# Nanobody changes against a carboxymuconolactone decarboxylase-like protein

The target is a carboxymuconolactone decarboxylase-like domain-containing protein from Bacillota.

Target sequence, possibly a single domain: MSYIDERKENGEMNKELVKSAPEIMKAFGDLHAEYTKESATTLVEKEMVALGISITIKCIPCMLAHITSFKKAGGTREQLVDVIKTCILMNGGPGTAYGAKALKMYDELD

Starting nanobody, numbered sequentially along the chain: QVQLVESGGGLVQVGGSLRLSCVVSGSSAFAGDTGWYRQAPGKRREMVADINFFYVDEYAGSVKGRFTISRDNAKKTSYLQMNNVKPEDTGVYYCRLYADRDYWGQGTQVTVSS

The two are predicted to dock like this:
Amino acid sequence: MSYIDERKENGEMNKELVKSAPEIMKAFGDLHAEYTKESATTLVEKEMVALGISITIKCIPCMLAHITSFKKAGGTREQLVDVIKTCILMNGGPGTAYGAKALKMYDELD
Amino acid sequence: QVQLVESGGGLVQVGGSLRLSCVVSGSSAFAGDTGWYRQAPGKRREMVADINFFYVDEYAGSVKGRFTISRDNAKKTSYLQMNNVKPEDTGVYYCRLYADRDYWGQGTQVTVSS
Repeated sequence: MSYIDERKENGEMNKELVKSAPEIMKAFGDLHAEYTKESATTLVEKEMVALGISITIKCIPCMLAHITSFKKAGGTREQLVDVIKTCILMNGGPGTAYGAKALKMYDELD
Repeated sequence: QVQLVESGGGLVQVGGSLRLSCVVSGSSAFAGDTGWYRQAPGKRREMVADINFFYVDEYAGSVKGRFTISRDNAKKTSYLQMNNVKPEDTGVYYCRLYADRDYWGQGTQVTVSS
């Protein structure tokens, strides 16, 4: 199963979560809206931090979502490689394993 | 009370461009999918484009390559950029939000003239 397919499945599952728990999902949406506002960091920089966290906690769905947002915001492959270097420094082996996955997601997802 | 308000509809020449906007107000879970549907006279309402909370977009085959959906989660707004419009794009365009239930806007008319 490709990362494109996995991302699509995650989106379908999110629909059911929104329907089942609309109040908490509204609060989460409002939190996300605040996150995307213009601030001291650009959206690309914010997504780089989110990717570092997502790789570190080994959250594949988080990585898929943030790679998508990162690319749409204009994040480059070279910037992603630098995030992965930090993950390797801080996490060792898991940083390499999940860093490699993030790089493939970047190359595979549009 | 969730409200979806479309704007940007109107008359556009064949081959031209138009941008539709949908602002969601009220207590909405703008963490779900939002999208655009259209209904031509005498036809069923059909999906045009859809975009989820994580910016993954999908398109009907008839508009792929010509239309682009986007969303601004901070503004609770979705956009449909319609390029290279054709006469068959004429219809009423409805904004949809998939939350605790389906929410629909009132619709905005798009008329493509030669």

All structures and binding outcomes here are computed predictions, and none comes from an experiment.

## Y98D

Y98D is computed to be flat for binding against the starting design, which remains the parent. In CDR3, Y98 rests against target K15, whereas aspartate only grazes K15 and K19. Binder Y55 gains contact with target H32, while binder A31 and D33 lose contacts.

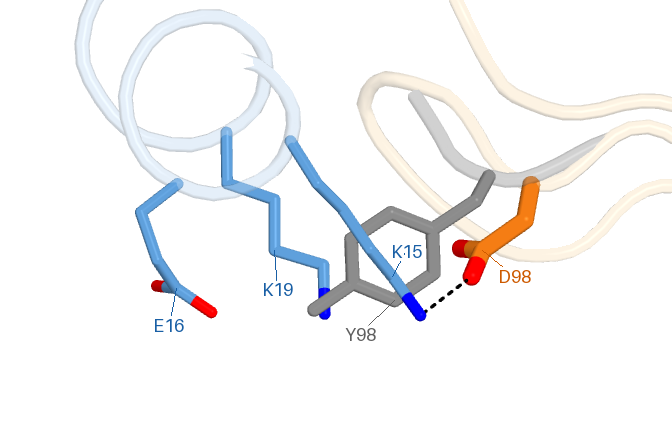
Y98D beside target K15, E16 and K19, with the old side chain gray, the new one orange and target residues blue. Throughout, dashed lines are the polar contacts of just the one model drawn; some don't hold up in repeat predictions, and the text doesn't count them.

## A99D

Scoring A99D suggests much poorer binding. This CDR3 alanine lightly brushes target V18 and K19, and the candidate cannot be placed reliably on the target. There may be little room for a larger side chain.

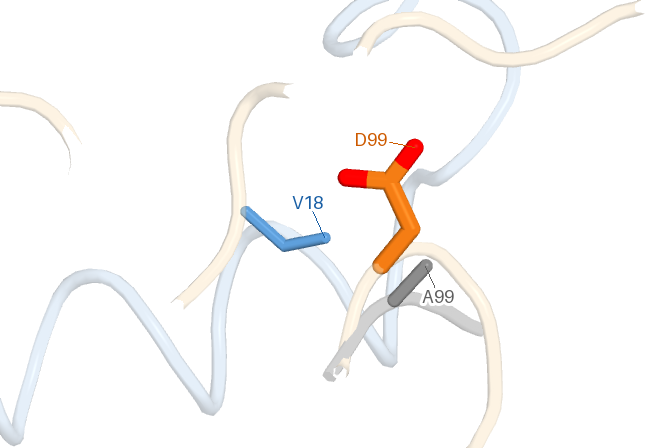
A99D laid onto the parent's pose, near target V18.

## E58W/Y98I

Adding E58W/Y98I should weaken binding. The changes remove the salt bridge from CDR2 E58 to target K8 and the CDR3 ring that lies against target K15. The candidate's pose is uncertain, and neither change can be singled out.

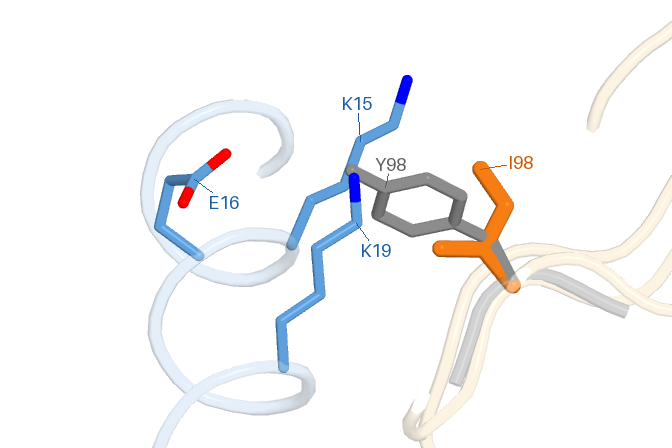
Y98I beside target K15, E16 and K19.

## A29V/Y98D

Computed against the parent, A29V/Y98D is positive for binding, and both changes are carried forward. In CDR1, valine keeps alanine's contact with target K26 and offers more nonpolar surface. Binder D98 now forms a salt bridge with target K19, although the backbone of binder A31 loses its hydrogen bond to target N14. Since Y98D alone is neutral, valine appears to supply the gain, by itself or together with the aspartate.

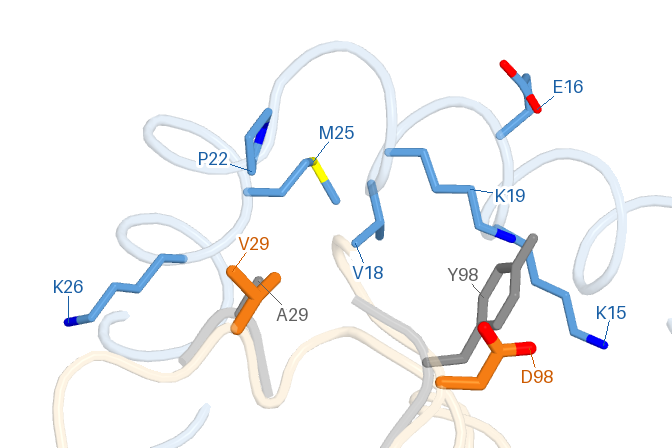
A29V/Y98D with target residues including K15, K19 and K26.

## S28D

Modelling S28D suggests far poorer binding. S28, in CDR1, only just reaches target K26. An acid near a lysine might seem favorable, but no dependable pose emerges, and the contacts do not explain the loss.

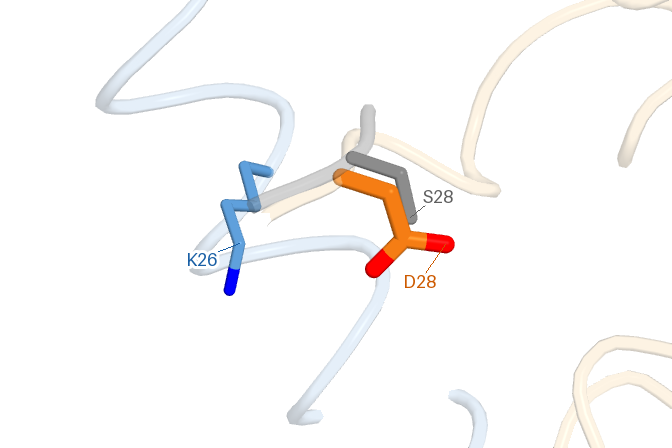
S28D near target K26.

## F53Y/D98N

Introducing F53Y/D98N should make binding much weaker. In CDR2, F53 lies against target F28, G29 and H32, where an added hydroxyl may fit badly. Asparagine also removes the charge that pairs binder D98 with target K19. Either could contribute, and the binding mode is unresolved.

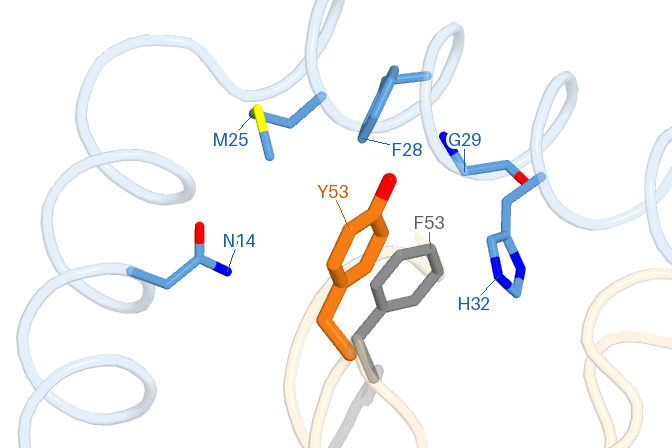
F53Y among target N14, M25, F28, G29 and H32.

## V29Q

V29Q is computed to be negative for binding. Glutamine still meets target K26, while elsewhere binder F54 loses contact with target N14. A compact nonpolar side chain may suit the lysine's hydrocarbon stem better than a flexible amide does.

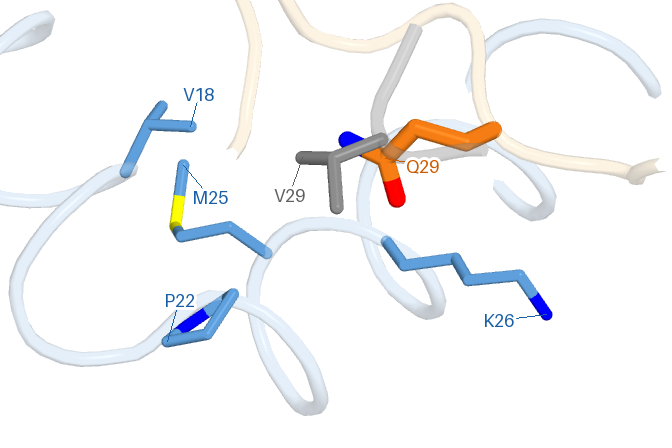
V29Q near target V18, P22, M25 and K26.

## V29A/V56R

Scoring V29A/V56R points to much poorer binding. The first change restores the smaller alanine beside target K26. The second puts a positive charge where CDR2 V56 touches target R7. Repulsion is plausible, but the candidate has no reliable pose and the two effects are not separated.

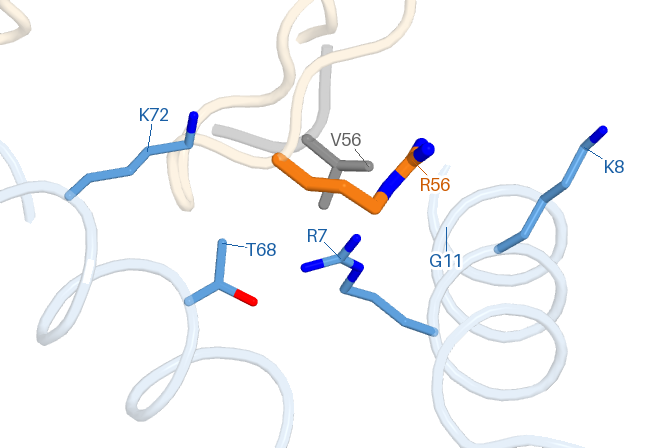
V56R with target residues including R7, K8 and G11.

## F54S

With F54S, binding should be far weaker. The parent's CDR2 ring contacts target N14 and A65. Serine probably cannot fill that space, and the model finds no convincing placement for the candidate.

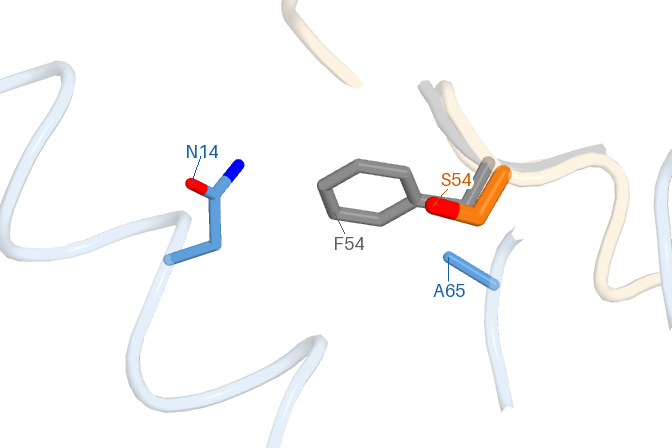
F54S beside target N14 and A65.

## S27Y

Computed against the parent, S27Y is strongly positive for binding and joins A29V/Y98D in the new parent. The CDR1 serine only skims target K26, whereas tyrosine packs against V18, P22 and K26 and hydrogen-bonds to the P22 backbone. Its ring and hydroxyl seem well matched to a nonpolar patch with an accessible backbone carbonyl.

The surrounding interface also shifts. Binder S28 and F30 gain contacts with target G29 and H32, respectively, and binder V29 leaves target K26. Binder F53 trades target G29 and H32 for N14.

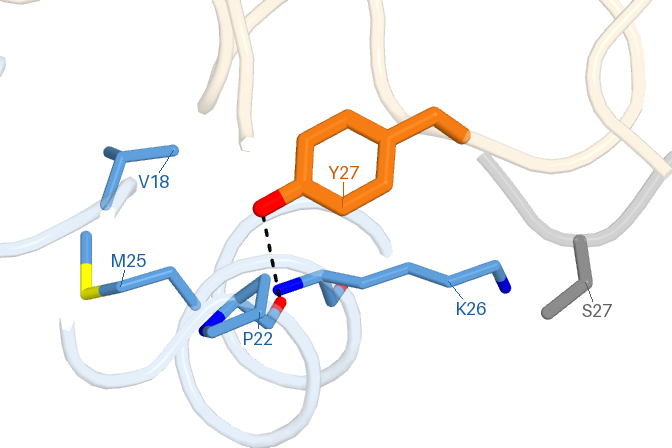
S27Y near target V18, P22, M25 and K26, with the old binder laid onto the new pose.

## F30P/F54N

The prediction for F30P/F54N suggests much poorer binding. CDR1 loses the ring that meets target H32, and CDR2 loses the one now nestled among target R7, N10, G11, P61 and A65. Proline may also distort the loop. The pose is uncertain, as is each change's share of the loss.

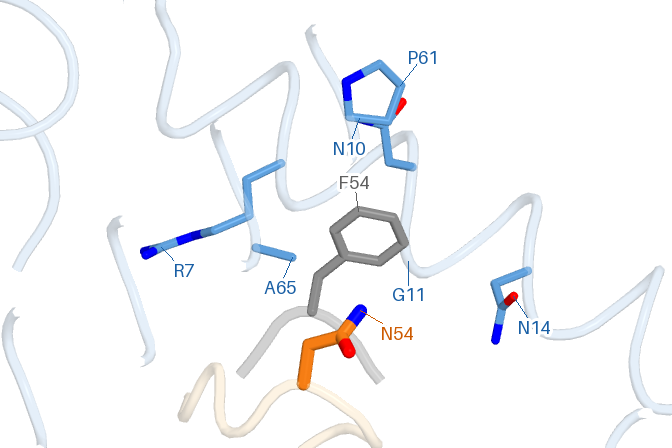
F54N among target residues including R7, N10, P61 and A65.

## F30S/D33V

Adding F30S/D33V to CDR1 should weaken binding greatly. Serine replaces packing on target H32 with a hydrogen bond to the target G29 backbone. Valine still touches target K15 but cannot keep the salt bridge. Binder F53 and F54 gain contacts, yet Y27 loses its hold on target V18 and P22, and binder E58 approaches the like-charged target E12. The cost may therefore be partly indirect.

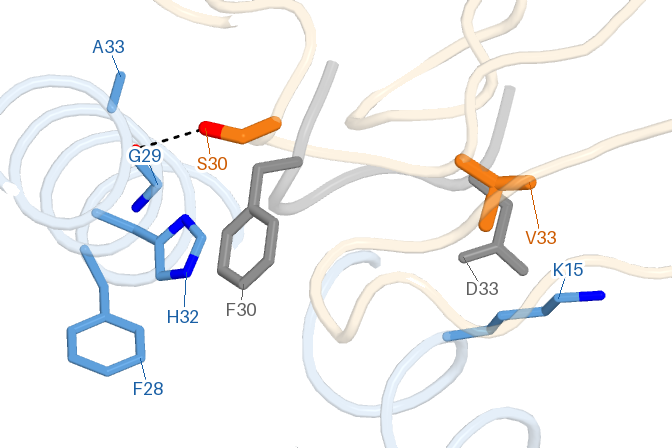
F30S/D33V with target residues including K15, G29 and H32.

## F53Y

F53Y alone is computed to be strongly negative for binding. Phenylalanine sits against target N14, M25 and F28, while tyrosine retains only a faint contact with N14. Binder Y27 also loses target V18 and P22. The largely nonpolar site apparently cannot accommodate the hydroxyl without shifting the binder.

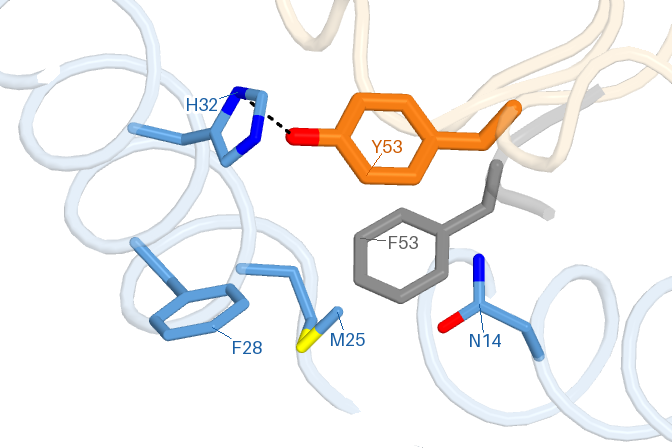
F53Y beside target N14, M25, F28 and H32.

## F30L

Scoring F30L suggests far poorer binding. Unlike the ring against target H32, leucine finds no stable partner. Binder S28 gains a hydrogen bond to target D30 and binder F54 reaches target N14, but Y27 again parts from target V18 and P22. F30 may help position CDR1 in a way that hydrophobicity alone cannot.

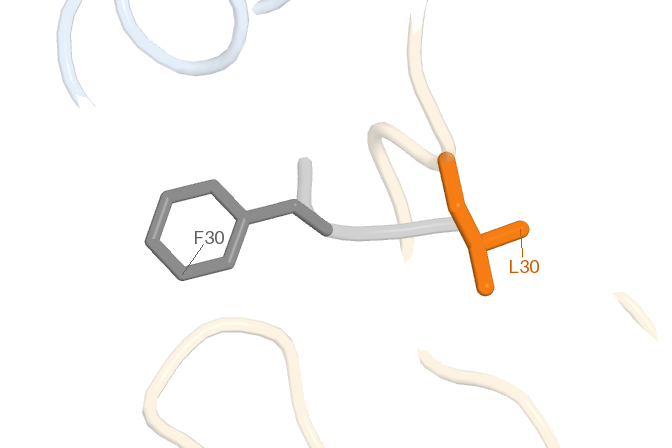
F30L with the old binder laid onto the new pose and no target residue close enough to draw.

## A99L

A99L should make binding much weaker. Leucine might be expected to extend alanine's slight contact with target V18 and K19, yet the candidate cannot be positioned with confidence. Together with A99D, this suggests a size limit at this CDR3 position.

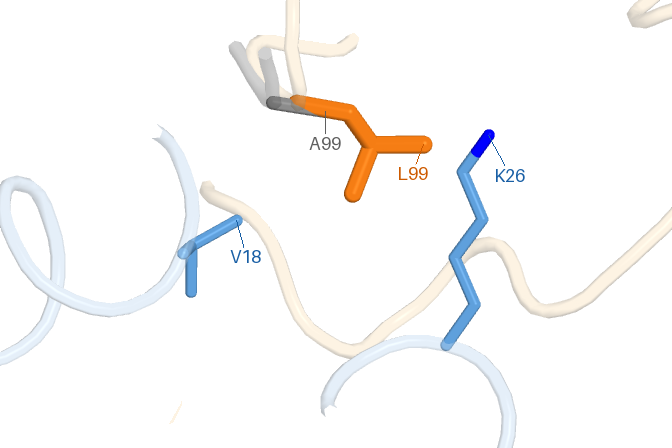
A99L near target V18 and K26.

## F54H/E58L

Relative to the parent, F54H/E58L is computed to be strongly negative. Histidine brings a smaller, more polar ring to the site by target P61 and A65, and leucine removes the salt bridge to target K8. Both CDR2 changes could matter, and there is no trustworthy pose to examine.

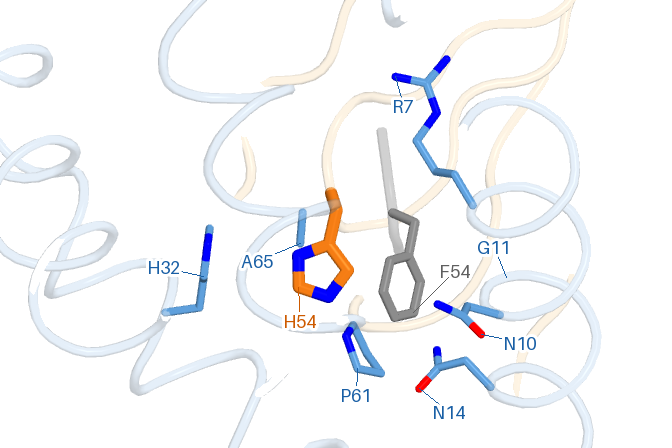
F54H among target residues including R7, N10, P61 and A65.

## Y27I

Modelling Y27I indicates much poorer binding, with no well-defined pose. Isoleucine cannot make tyrosine's hydrogen bond to the target P22 backbone, and it is probably too short to span target V18, P22 and K26.

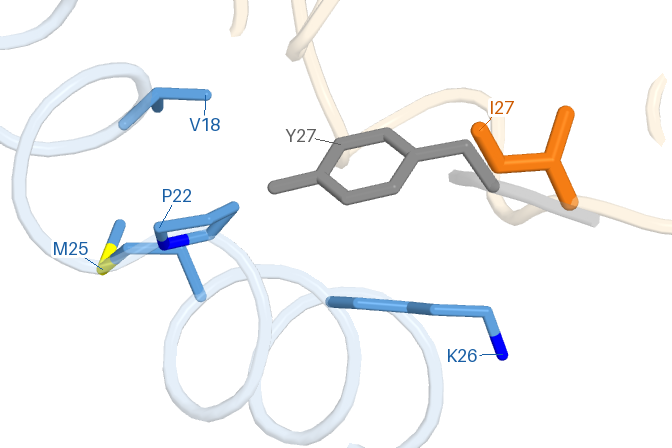
Y27I beside target V18, P22, M25 and K26.

## F30Y/F54Q

Introducing F30Y/F54Q should leave binding far weaker. One change adds a hydroxyl to the ring at target H32, and the other replaces the well-packed ring near target P61 and A65 with a polar chain. The complex is not confidently modelled, and the effect of F30Y alone is unknown.

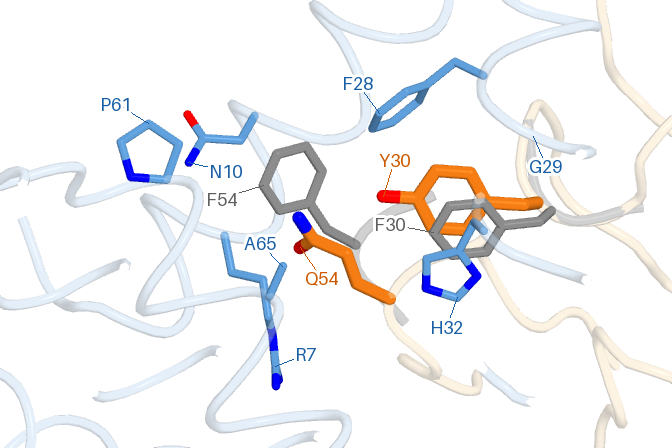
F30Y/F54Q with target residues including R7, H32, P61 and A65.

## F53Y/D57Q

F53Y/D57Q is computed to be strongly negative for binding, and its pose is unresolved. Neutralizing CDR2 D57 removes a possible repulsion from target D110 but also a salt bridge to target K72. F53Y alone already causes a large predicted loss, so this candidate says little about D57Q.

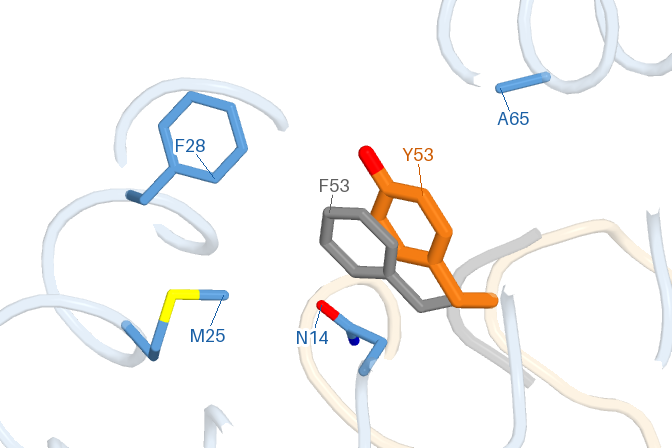
F53Y near target N14, M25, F28 and A65.

## S27Y/A29V/Y98D and the target's preferences

The best design carries S27Y/A29V/Y98D. It is predicted to bind far better than the starting nanobody, with moderate confidence in the modelled interface.

Final sequence: QVQLVESGGGLVQVGGSLRLSCVVSGYSVFAGDTGWYRQAPGKRREMVADINFFYVDEYAGSVKGRFTISRDNAKKTSYLQMNNVKPEDTGVYYCRLDADRDYWGQGTQVTVSS

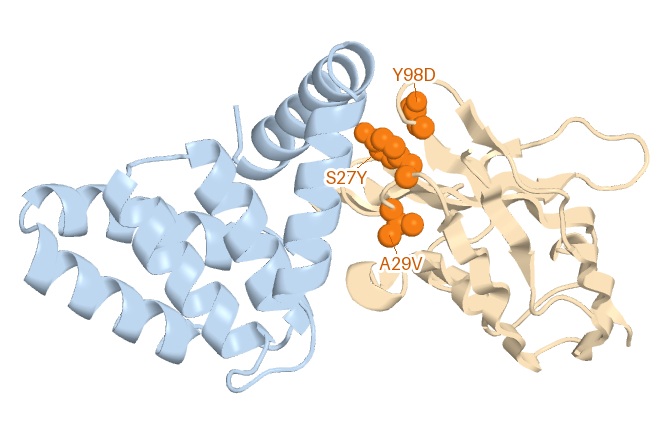
The final complex, with the target pale blue, the binder pale orange and the S27Y/A29V/Y98D side chains as orange spheres.

The predictions favor aromatic side chains from CDR1 and CDR2 laid against the target's helices. Binder position 27 does best with tyrosine, which combines packing with a hydrogen bond to the target P22 backbone. Phenylalanine is favored at 30 against target H32, at 53 against N14, M25 and F28, and at 54 among R7, N10, G11, P61 and A65. Valine is favored at 29 before Y27 is added, although it then loses its packing on the target.

Salt bridges surround these rings, pairing binder D33, D57, E58 and D98 with target K15, K72, K8 and K19, respectively. The models support keeping these acids, though no candidate isolates the loss of one. Binder Y55 and framework N73 also hydrogen-bond to target H32, but neither is varied.

The predictions argue against a hydroxyl on F53, aliphatic substitutes for the rings at 27 and 30, serine and probably other polar residues at 54, aspartate at 28, and enlarging A99.